# Redesigning a nanobody against TrmB

The target is the sugar-specific transcriptional regulator TrmB from an unclassified Methanoregula, possibly just one domain of it.

Target sequence: MESGELTYLSDEQETYVRLLRAAVPRDSDSRALVYILYNPGSTSKEIFLGTGICFGTLSLALGRLGEQGWWDRGSS

Starting nanobody, numbered sequentially along the chain: QVQLQESGGGLVQAGGSLRLSCAASGSIGSINRWGWYRQAPGKQRELVAVIVRGIPAYADSVKGRFTISRDNAKNTVYLQMDSLRPEDTAVYYCNALVTRYGSTNYWGQGTQVTVSS

Structure prediction before any mutation:
Amino acid sequence: MESGELTYLSDEQETYVRLLRAAVPRDSDSRALVYILYNPGSTSKEIFLGTGICFGTLSLALGRLGEQGWWDRGSS
Amino acid sequence: QVQLQESGGGLVQAGGSLRLSCAASGSIGSINRWGWYRQAPGKQRELVAVIVRGIPAYADSVKGRFTISRDNAKNTVYLQMDSLRPEDTAVYYCNALVTRYGSTNYWGQGTQVTVSS
Repeated sequence: MESGELTYLSDEQETYVRLLRAAVPRDSDSRALVYILYNPGSTSKEIFLGTGICFGTLSLALGRLGEQGWWDRGSS
Repeated sequence: QVQLQESGGGLVQAGGSLRLSCAASGSIGSINRWGWYRQAPGKQRELVAVIVRGIPAYADSVKGRFTISRDNAKNTVYLQMDSLRPEDTAVYYCNALVTRYGSTNYWGQGTQVTVSS
């Protein structure tokens, strides 16, 4: 079954998610990362709306991305 | 403890080319991600190009005209900018994710690119 919310990224961004899965294997993490790369300075709410990742999963994904230096709410 | 130094910016006529470079120095482990972002006056900073573990991606506005590449031996990322337009005028910032016992995200000071019509 397909989820319409998971197609918020463009086709090219979705392709990049798939290519990055080997390096960022969690789907939530790779999708959030690609969104952040294309939309620097986004809030967690904007990332939720742009990716369709549920809040609980997104919170964990942003935590992991933040630990890796990919995400900081106060930086772009 | 990592410094990013951009170079290669300047003034160029529309239709011309520039090559930006960004070299990382300091306590470098490995670099998993490089990015180029740009910001024009009064606008939000936007992605130009990114290369994550060797896999490139581009903003739609530059696709086909700009090419990101890297040289891991020199800890350097490049942005080849062809077919430049006045709309490409901005400060270009280098970004790198540097890994050494963890990951740290670094930004350069920026280099001005000005494209005259």

Every structure and binding verdict here comes from computation, not experiment.

## Variant 1

How does replacing the binder's tyrosine 58 with lysine and leucine 97 with arginine change its engagement with the target?

Prediction: It weakens engagement.

In the starting design, our first reference, the backbone of Tyr58 (CDR2) hydrogen-bonds to target Tyr38, while Leu97 (CDR3) rests against target Gly69 and Trp70. The variant has no reliable pose, so neither new positive charge can be singled out.

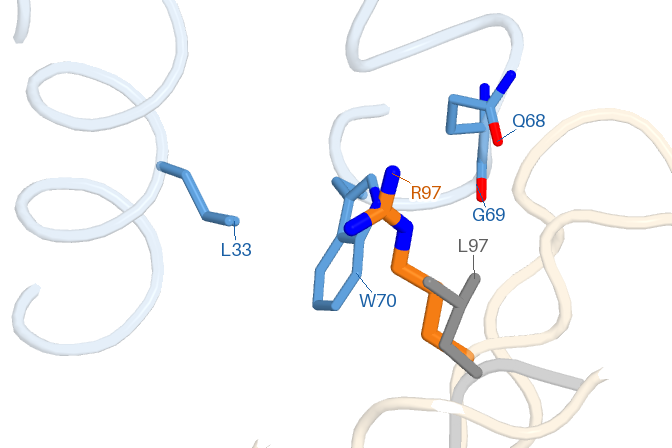
Leucine 97 to arginine, overlaid on the earlier pose near target Gly69 and Trp70, with the old side chain gray, the new one orange and target residues blue. Here and below, any dashes link polar atoms that lie close in one sampled model; the text goes by what most predictions agree on, which may be fewer bonds.

## Variant 2

Is changing arginine 33 to tyrosine and leucine 97 to isoleucine beneficial, detrimental or neutral?

Prediction: Detrimental.

The reference's Arg33 (CDR1) lies against target Leu37 and Trp70, so both replacements alter neighbors of the same tryptophan. The new side chains could suit a nonpolar surface, but the modelled pose is too uncertain to show what they do.

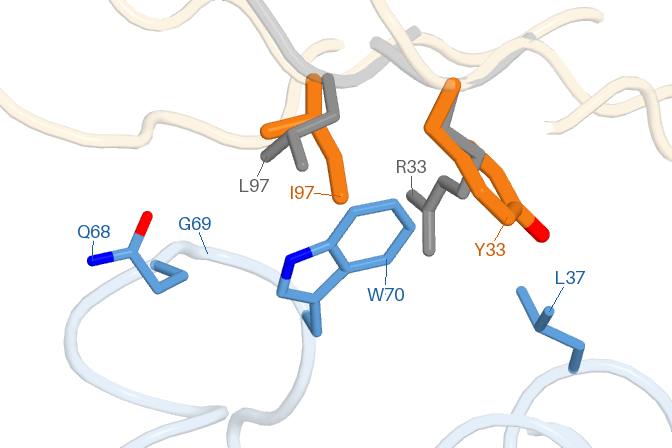
Arginine 33 to tyrosine and leucine 97 to isoleucine, overlaid on the earlier pose near target Leu37 and Trp70.

## Variant 3

Do arginine 33 to serine and tyrosine 58 to alanine leave the nanobody binding better or worse?

Prediction: Worse.

Two large side chains become small, and no dependable pose emerges. Serine may be too short to cover target Leu37 and Trp70, though the alanine could also be responsible.

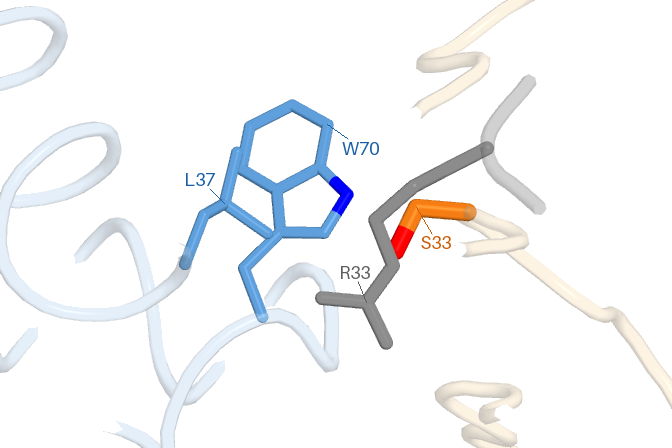
Arginine 33 to serine, with target Leu37 and Trp70.

## Variant 4

How do arginine 33 to leucine and leucine 97 to arginine compare with the reference?

Prediction: The variant probably outperforms it by a wide margin.

The binder's Leu33 nestles against the target's own Leu33 and Trp70. Arg97 keeps contact with Trp70 and adds a hydrogen bond to its backbone, which leucine's side chain cannot make. The pose shifts: binder Asn32 gains a hydrogen bond to Trp70, while Ile55 leaves target Tyr16 and Leu19.

The swap plausibly puts a hydrocarbon on a greasy patch and a donor near a backbone acceptor. Both replacements carry forward in the new reference.

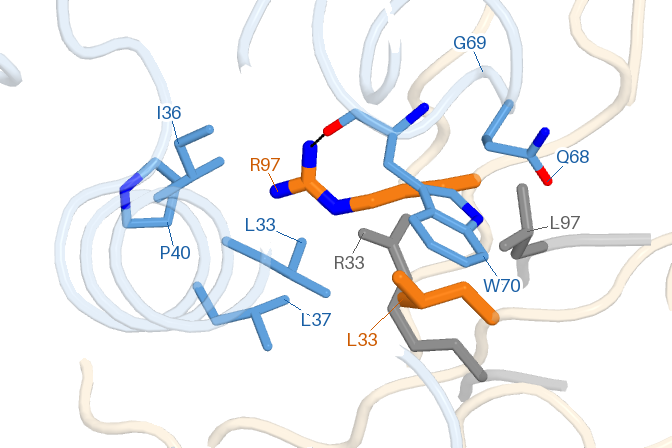
Arginine 33 to leucine and leucine 97 to arginine, with target Leu33, Leu37 and Trp70.

## Variant 5

Do valine 98 to threonine and arginine 100 to tyrosine make a better or a worse binder?

Prediction: A much worse binder.

In the reference's CDR3, Val98 only grazes target Gly69, and Arg100 has no lasting contact. The variant nevertheless lacks a trustworthy pose. These sparse contacts do not explain the drop.

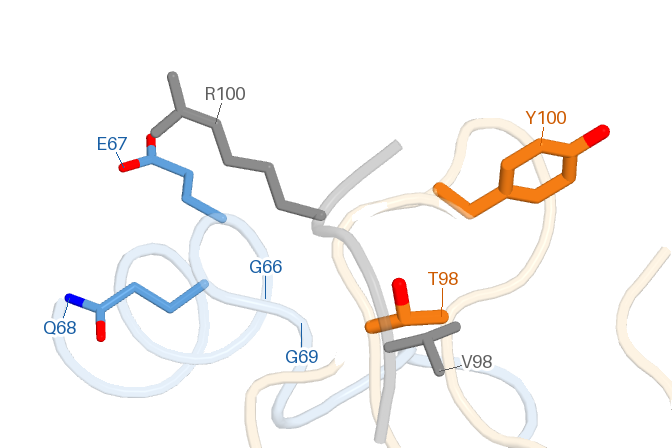
Valine 98 to threonine and arginine 100 to tyrosine, with target Gly66 through Gly69.

## Variant 6

What does arginine 53 to glutamine do to engagement?

Prediction: It strengthens engagement.

Arg53 in CDR2 touches target Ala23 and Trp70 and hydrogen-bonds to Gln68 and the Ala23 backbone. Glutamine gives up Ala23 but keeps the other partners, and binder Val98 gains a backbone-to-backbone hydrogen bond with target Gly69. The shorter, neutral side chain may let the loops settle more comfortably. Gln53 joins the reference.

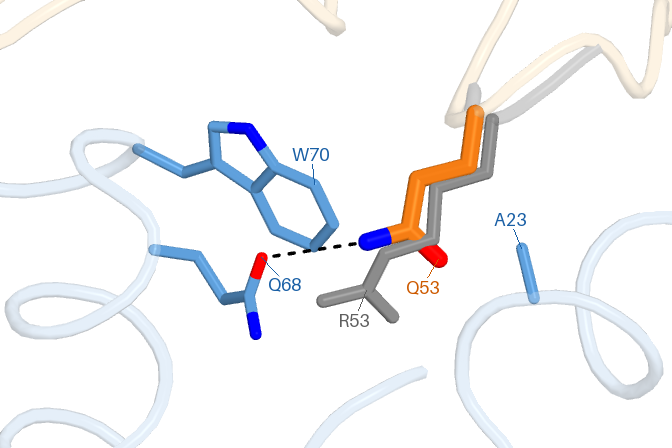
Arginine 53 to glutamine, with target Ala23, Gln68 and Trp70.

## Variant 7

Which label fits glutamine 53 to arginine with threonine 104 to isoleucine: beneficial, detrimental or neutral?

Prediction: Strongly detrimental.

The reference's Thr104 (CDR3) sits against target Gly69, Trp71 and Asp72 and bonds to Ser75 through both backbone and side chain. Isoleucine lacks its hydroxyl, which may compound the return to the less favored Arg53. The variant's pose cannot be resolved.

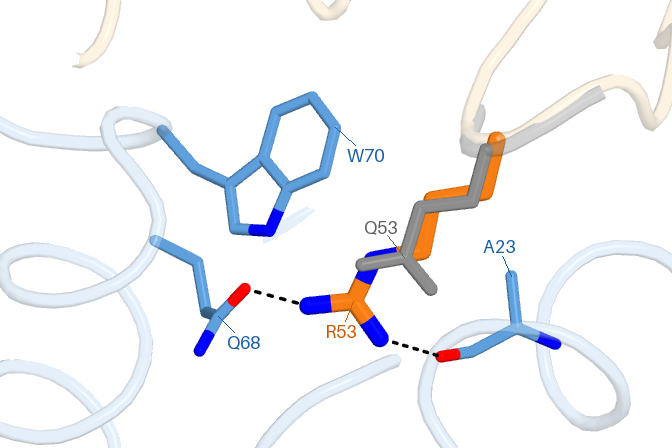
Glutamine 53 to arginine, with target Ala23, Gln68 and Trp70.

## Variant 8

Is binding better or worse after isoleucine 55 to threonine?

Prediction: Far worse.

Ile55 in CDR2 covers target Ala22 and Ala23. The smaller, polar threonine merely brushes Leu19, Leu20 and Ala22, and the bond from binder Val98 to target Gly69 disappears. This stretch of helix seems to need a substantial nonpolar partner.

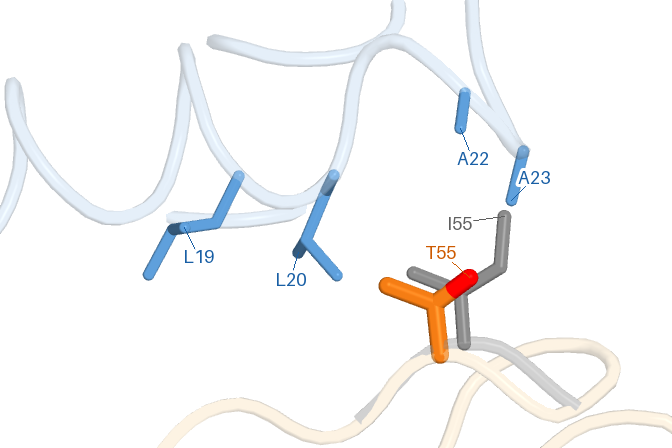
Isoleucine 55 to threonine, with target Leu19, Leu20, Ala22 and Ala23.

## Variant 9

How do isoleucine 55 to phenylalanine and alanine 57 to leucine measure up?

Prediction: The variant probably underperforms the reference.

Phe55 still covers target Ala22 and Ala23. Nearby in CDR2, Leu57 keeps alanine's contacts with target Tyr16 and Leu20 but loses Leu19. Binder Thr99 gains a hydrogen bond to the target's Gln68 backbone, while Val98 loses its bond to Gly69. The combined bulk may disturb an already close fit.

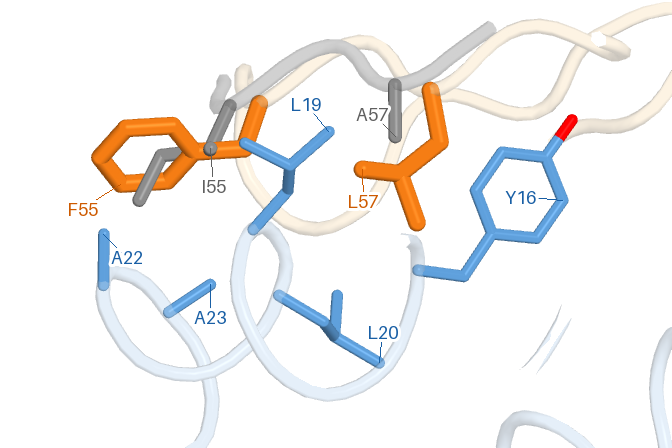
Isoleucine 55 to phenylalanine and alanine 57 to leucine, with target Tyr16, Leu19, Leu20, Ala22 and Ala23.

## Variant 10

Would alanine 57 to leucine and arginine 97 to glutamine give a better or a worse binder?

Prediction: A considerably worse one.

Gln97 still touches target Trp70 but lacks arginine's hydrogen bonds to the Trp70 and Ser76 backbones, perhaps for want of reach. Leu57 again misses target Leu19. The pose shifts, and binder Ala59 loses its backbone bond to target Tyr16. Either replacement could contribute.

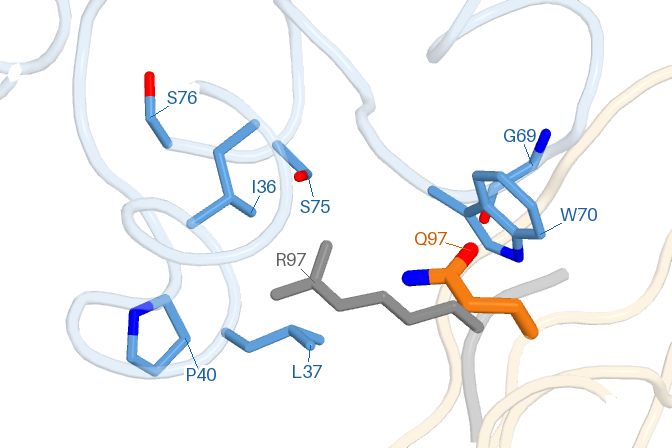
Arginine 97 to glutamine, with target Trp70, Ser75 and Ser76.

## Variant 11

How does engagement respond to asparagine 32 to aspartate and leucine 33 to arginine?

Prediction: It weakens sharply.

In CDR1, Asp32 loses asparagine's hydrogen bond to target Trp70 and hardly reaches that residue. Arg33 trades target Leu33 and Trp70 for Leu37. The pose shifts, restoring the starting design's backbone bonds from binder Ile55 to target Tyr16 and from Tyr58 to Tyr38. These apparently cannot make up for the looser hold on Trp70.

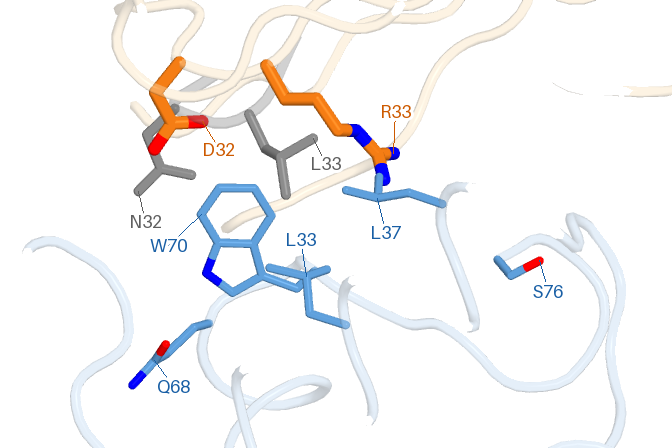
Asparagine 32 to aspartate and leucine 33 to arginine, with target Leu33, Leu37 and Trp70.

## Variant 12

Are valine 52 to isoleucine and valine 98 to asparagine together beneficial, detrimental or neutral?

Prediction: Highly detrimental.

Val52 in CDR2 fits among target Leu20, Ala23 and Trp70. The variant adopts a different pose, with Ile52 against Tyr16, Leu20 and Leu37. Asn98 makes no steady contact, so the backbone bond to target Gly69 is gone. Crowding at 52 or an altered CDR3 shape could be the cause.

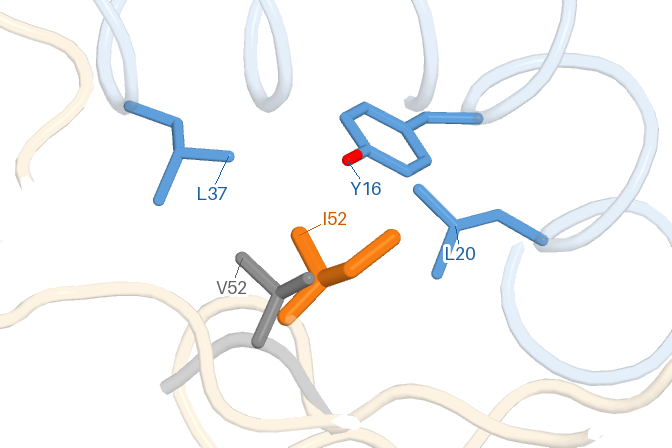
Valine 52 to isoleucine, with the old binder overlaid on the new pose near target Tyr16, Leu20 and Leu37.

## Variant 13

Does the nanobody bind better or worse with isoleucine 55 to lysine and alanine 59 to leucine?

Prediction: Much worse.

Lysine puts a charge where isoleucine meets target Ala22 and Ala23. Leucine adds bulk where the backbone of binder Ala59 bonds to target Tyr16. Both are plausible liabilities for CDR2, but no credible pose is available to check.

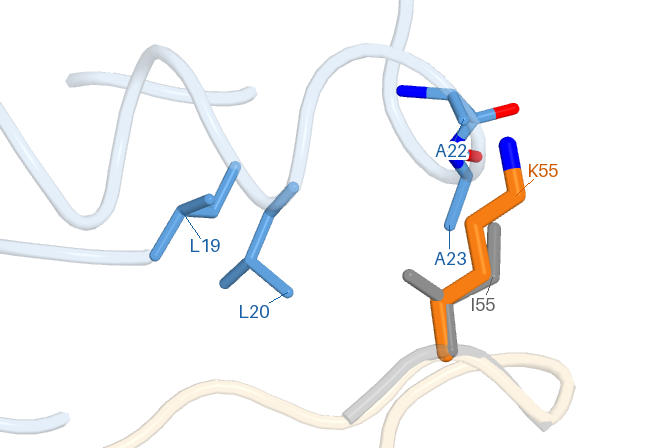
Isoleucine 55 to lysine, overlaid on the earlier pose near target Leu19, Leu20, Ala22 and Ala23.

## Variant 14

How does asparagine 105 to glycine fare against the reference?

Prediction: It probably falls far short.

Asn105 in CDR3 only skims target Pro40, Ser75 and Ser76, and glycine retains a faint touch on Ser75. Further along the loop, binder Val98 loses its bond to target Gly69. Glycine's flexibility may loosen CDR3, since the direct contacts seem too light to explain the loss.

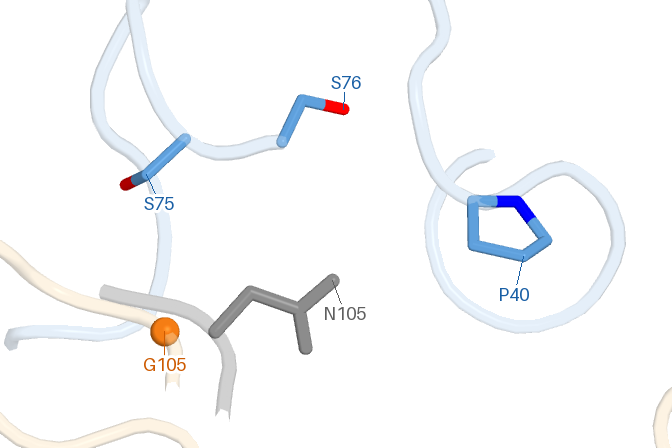
Asparagine 105 to glycine, with target Pro40, Ser75 and Ser76.

## Variant 15

Do tyrosine 58 to lysine and threonine 99 to asparagine produce a better or a worse binder?

Prediction: A better binder.

Lys58 gives up tyrosine's backbone bond to target Tyr16, but binder Val48 gains one to that same residue. Asn99 in CDR3, like the threonine before it, only grazes target Gly69. Neither new side chain makes a firm contact, so the gain may be indirect.

Lys58 also appeared in the weaker variant 1, which suggests that context matters. Both replacements enter the reference.

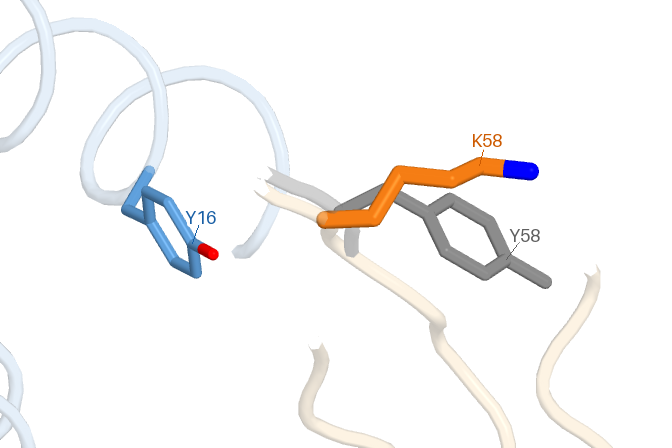
Tyrosine 58 to lysine, with target Tyr16.

## Variant 16

What effect does proline 56 to alanine have on engagement?

Prediction: It leaves engagement about unchanged.

Either residue at this CDR2 position makes only glancing contact with target Leu19 and Leu20. The proline ring appears dispensable, but removing it offers no clear gain, so the reference keeps Pro56.

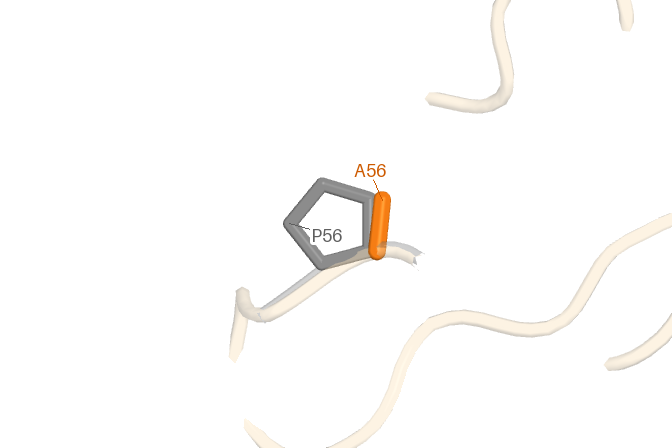
Proline 56 to alanine, with no target residue close enough to draw.

## Variant 17

Is leucine 33 to isoleucine beneficial, detrimental or neutral?

Prediction: Detrimental.

Isoleucine keeps the contacts with target Leu33 and Trp70, but the framework's contacts change. Binder Tyr37 no longer presses against target Leu37, and Leu47 and Val48 lose their hold on target Tyr16. Binder Asp60 also approaches the like-charged target Glu12. Branching closer to the backbone may nudge the nanobody into a poorer fit.

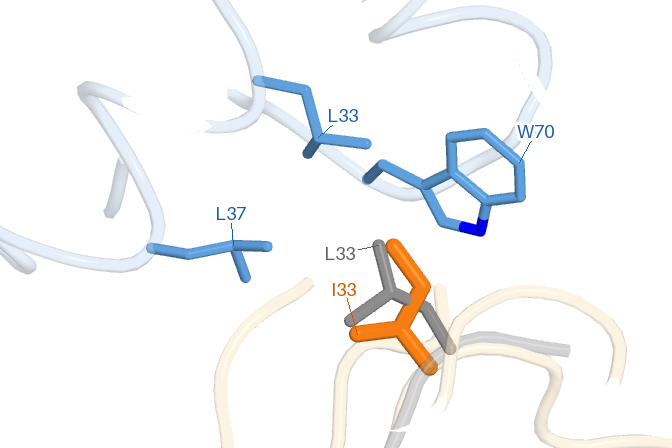
Leucine 33 to isoleucine, with target Leu33, Leu37 and Trp70.

## Variant 18

Do lysine 58 to phenylalanine and arginine 97 to tryptophan leave binding better or worse?

Prediction: Substantially worse.

Phe58 regains a backbone bond to target Tyr16. Trp97 spreads over target Ile36, Trp70 and Trp71 but lacks arginine's hydrogen bond to the Trp70 backbone. Binder Val98 and Thr104 lose their backbone bonds to target Gly69 and Ser75. The large ring may gain surface at the expense of CDR3's polar contacts, though its effect is not isolated.

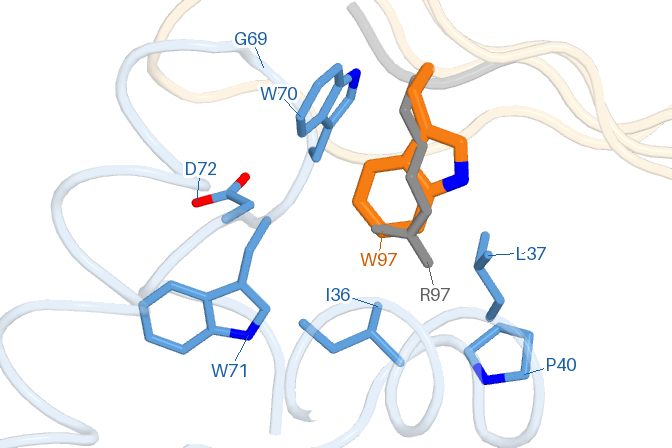
Arginine 97 to tryptophan, with target Ile36, Trp70 and Trp71.

## Variant 19

How do asparagine 32 to aspartate and threonine 104 to isoleucine compare with the reference?

Prediction: The variant probably underperforms it by a long way.

Asp32 sits closer to target Trp70 than asparagine does here. Ile104, however, loses all of threonine's steady contacts, including the bonds to target Ser75. Binder Val50 and Ala57 also part from target Leu20. The missing hydroxyl is a plausible cause, but the aspartate's role remains open.

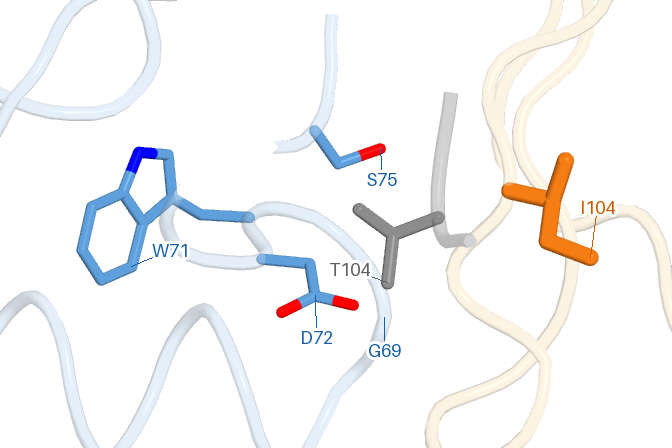
Threonine 104 to isoleucine, with target Gly69, Trp71, Asp72 and Ser75.

## The final design

Variant 15 is the best overall, with a confidently modelled interface and predicted binding far better than the start. It carries the replacements Leu33, Gln53, Lys58, Arg97 and Asn99.

Final sequence: QVQLQESGGGLVQAGGSLRLSCAASGSIGSINLWGWYRQAPGKQRELVAVIVQGIPAKADSVKGRFTISRDNAKNTVYLQMDSLRPEDTAVYYCNARVNRYGSTNYWGQGTQVTVSS

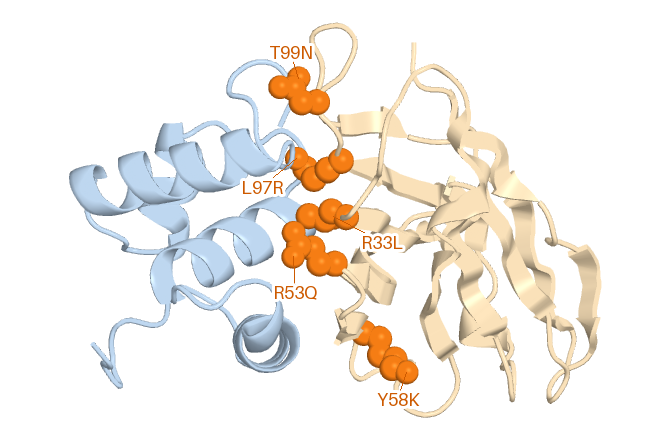
The final complex, with the target pale blue, the binder pale orange and side chains that differ from the start as orange spheres.

## What this target wants

The predictions favor surrounding target Trp70 with binder Leu33, Val52, Gln53 and Arg97. Leucine beats isoleucine at 33, and glutamine beats arginine at 53. Arginine's long, hydrogen-bonding side chain seems to suit 97, although it arrives together with Leu33.

Along the target helix from Tyr16 to Ala23, they favor compact nonpolar side chains: binder Val50, Val52, Ile55 and Ala57. The backbones of Val48 and Ala59 bond to target Tyr16, while framework Tyr37, Leu47 and Trp107 cover the patch from target Leu37 to Pro40.

In CDR3, they favor preserving Val98's backbone bond to target Gly69 and a small, hydroxyl-bearing Thr104 beside target Ser75.

The clearest replacements to avoid are threonine at 55, glycine at 105 and isoleucine at 33, each predicted to weaken binding on its own. Extra bulk at 52, 57 or 59, aspartate at 32, isoleucine at 104 and replacing Arg97 or Val98 also look unfavorable, though that evidence comes only from paired changes.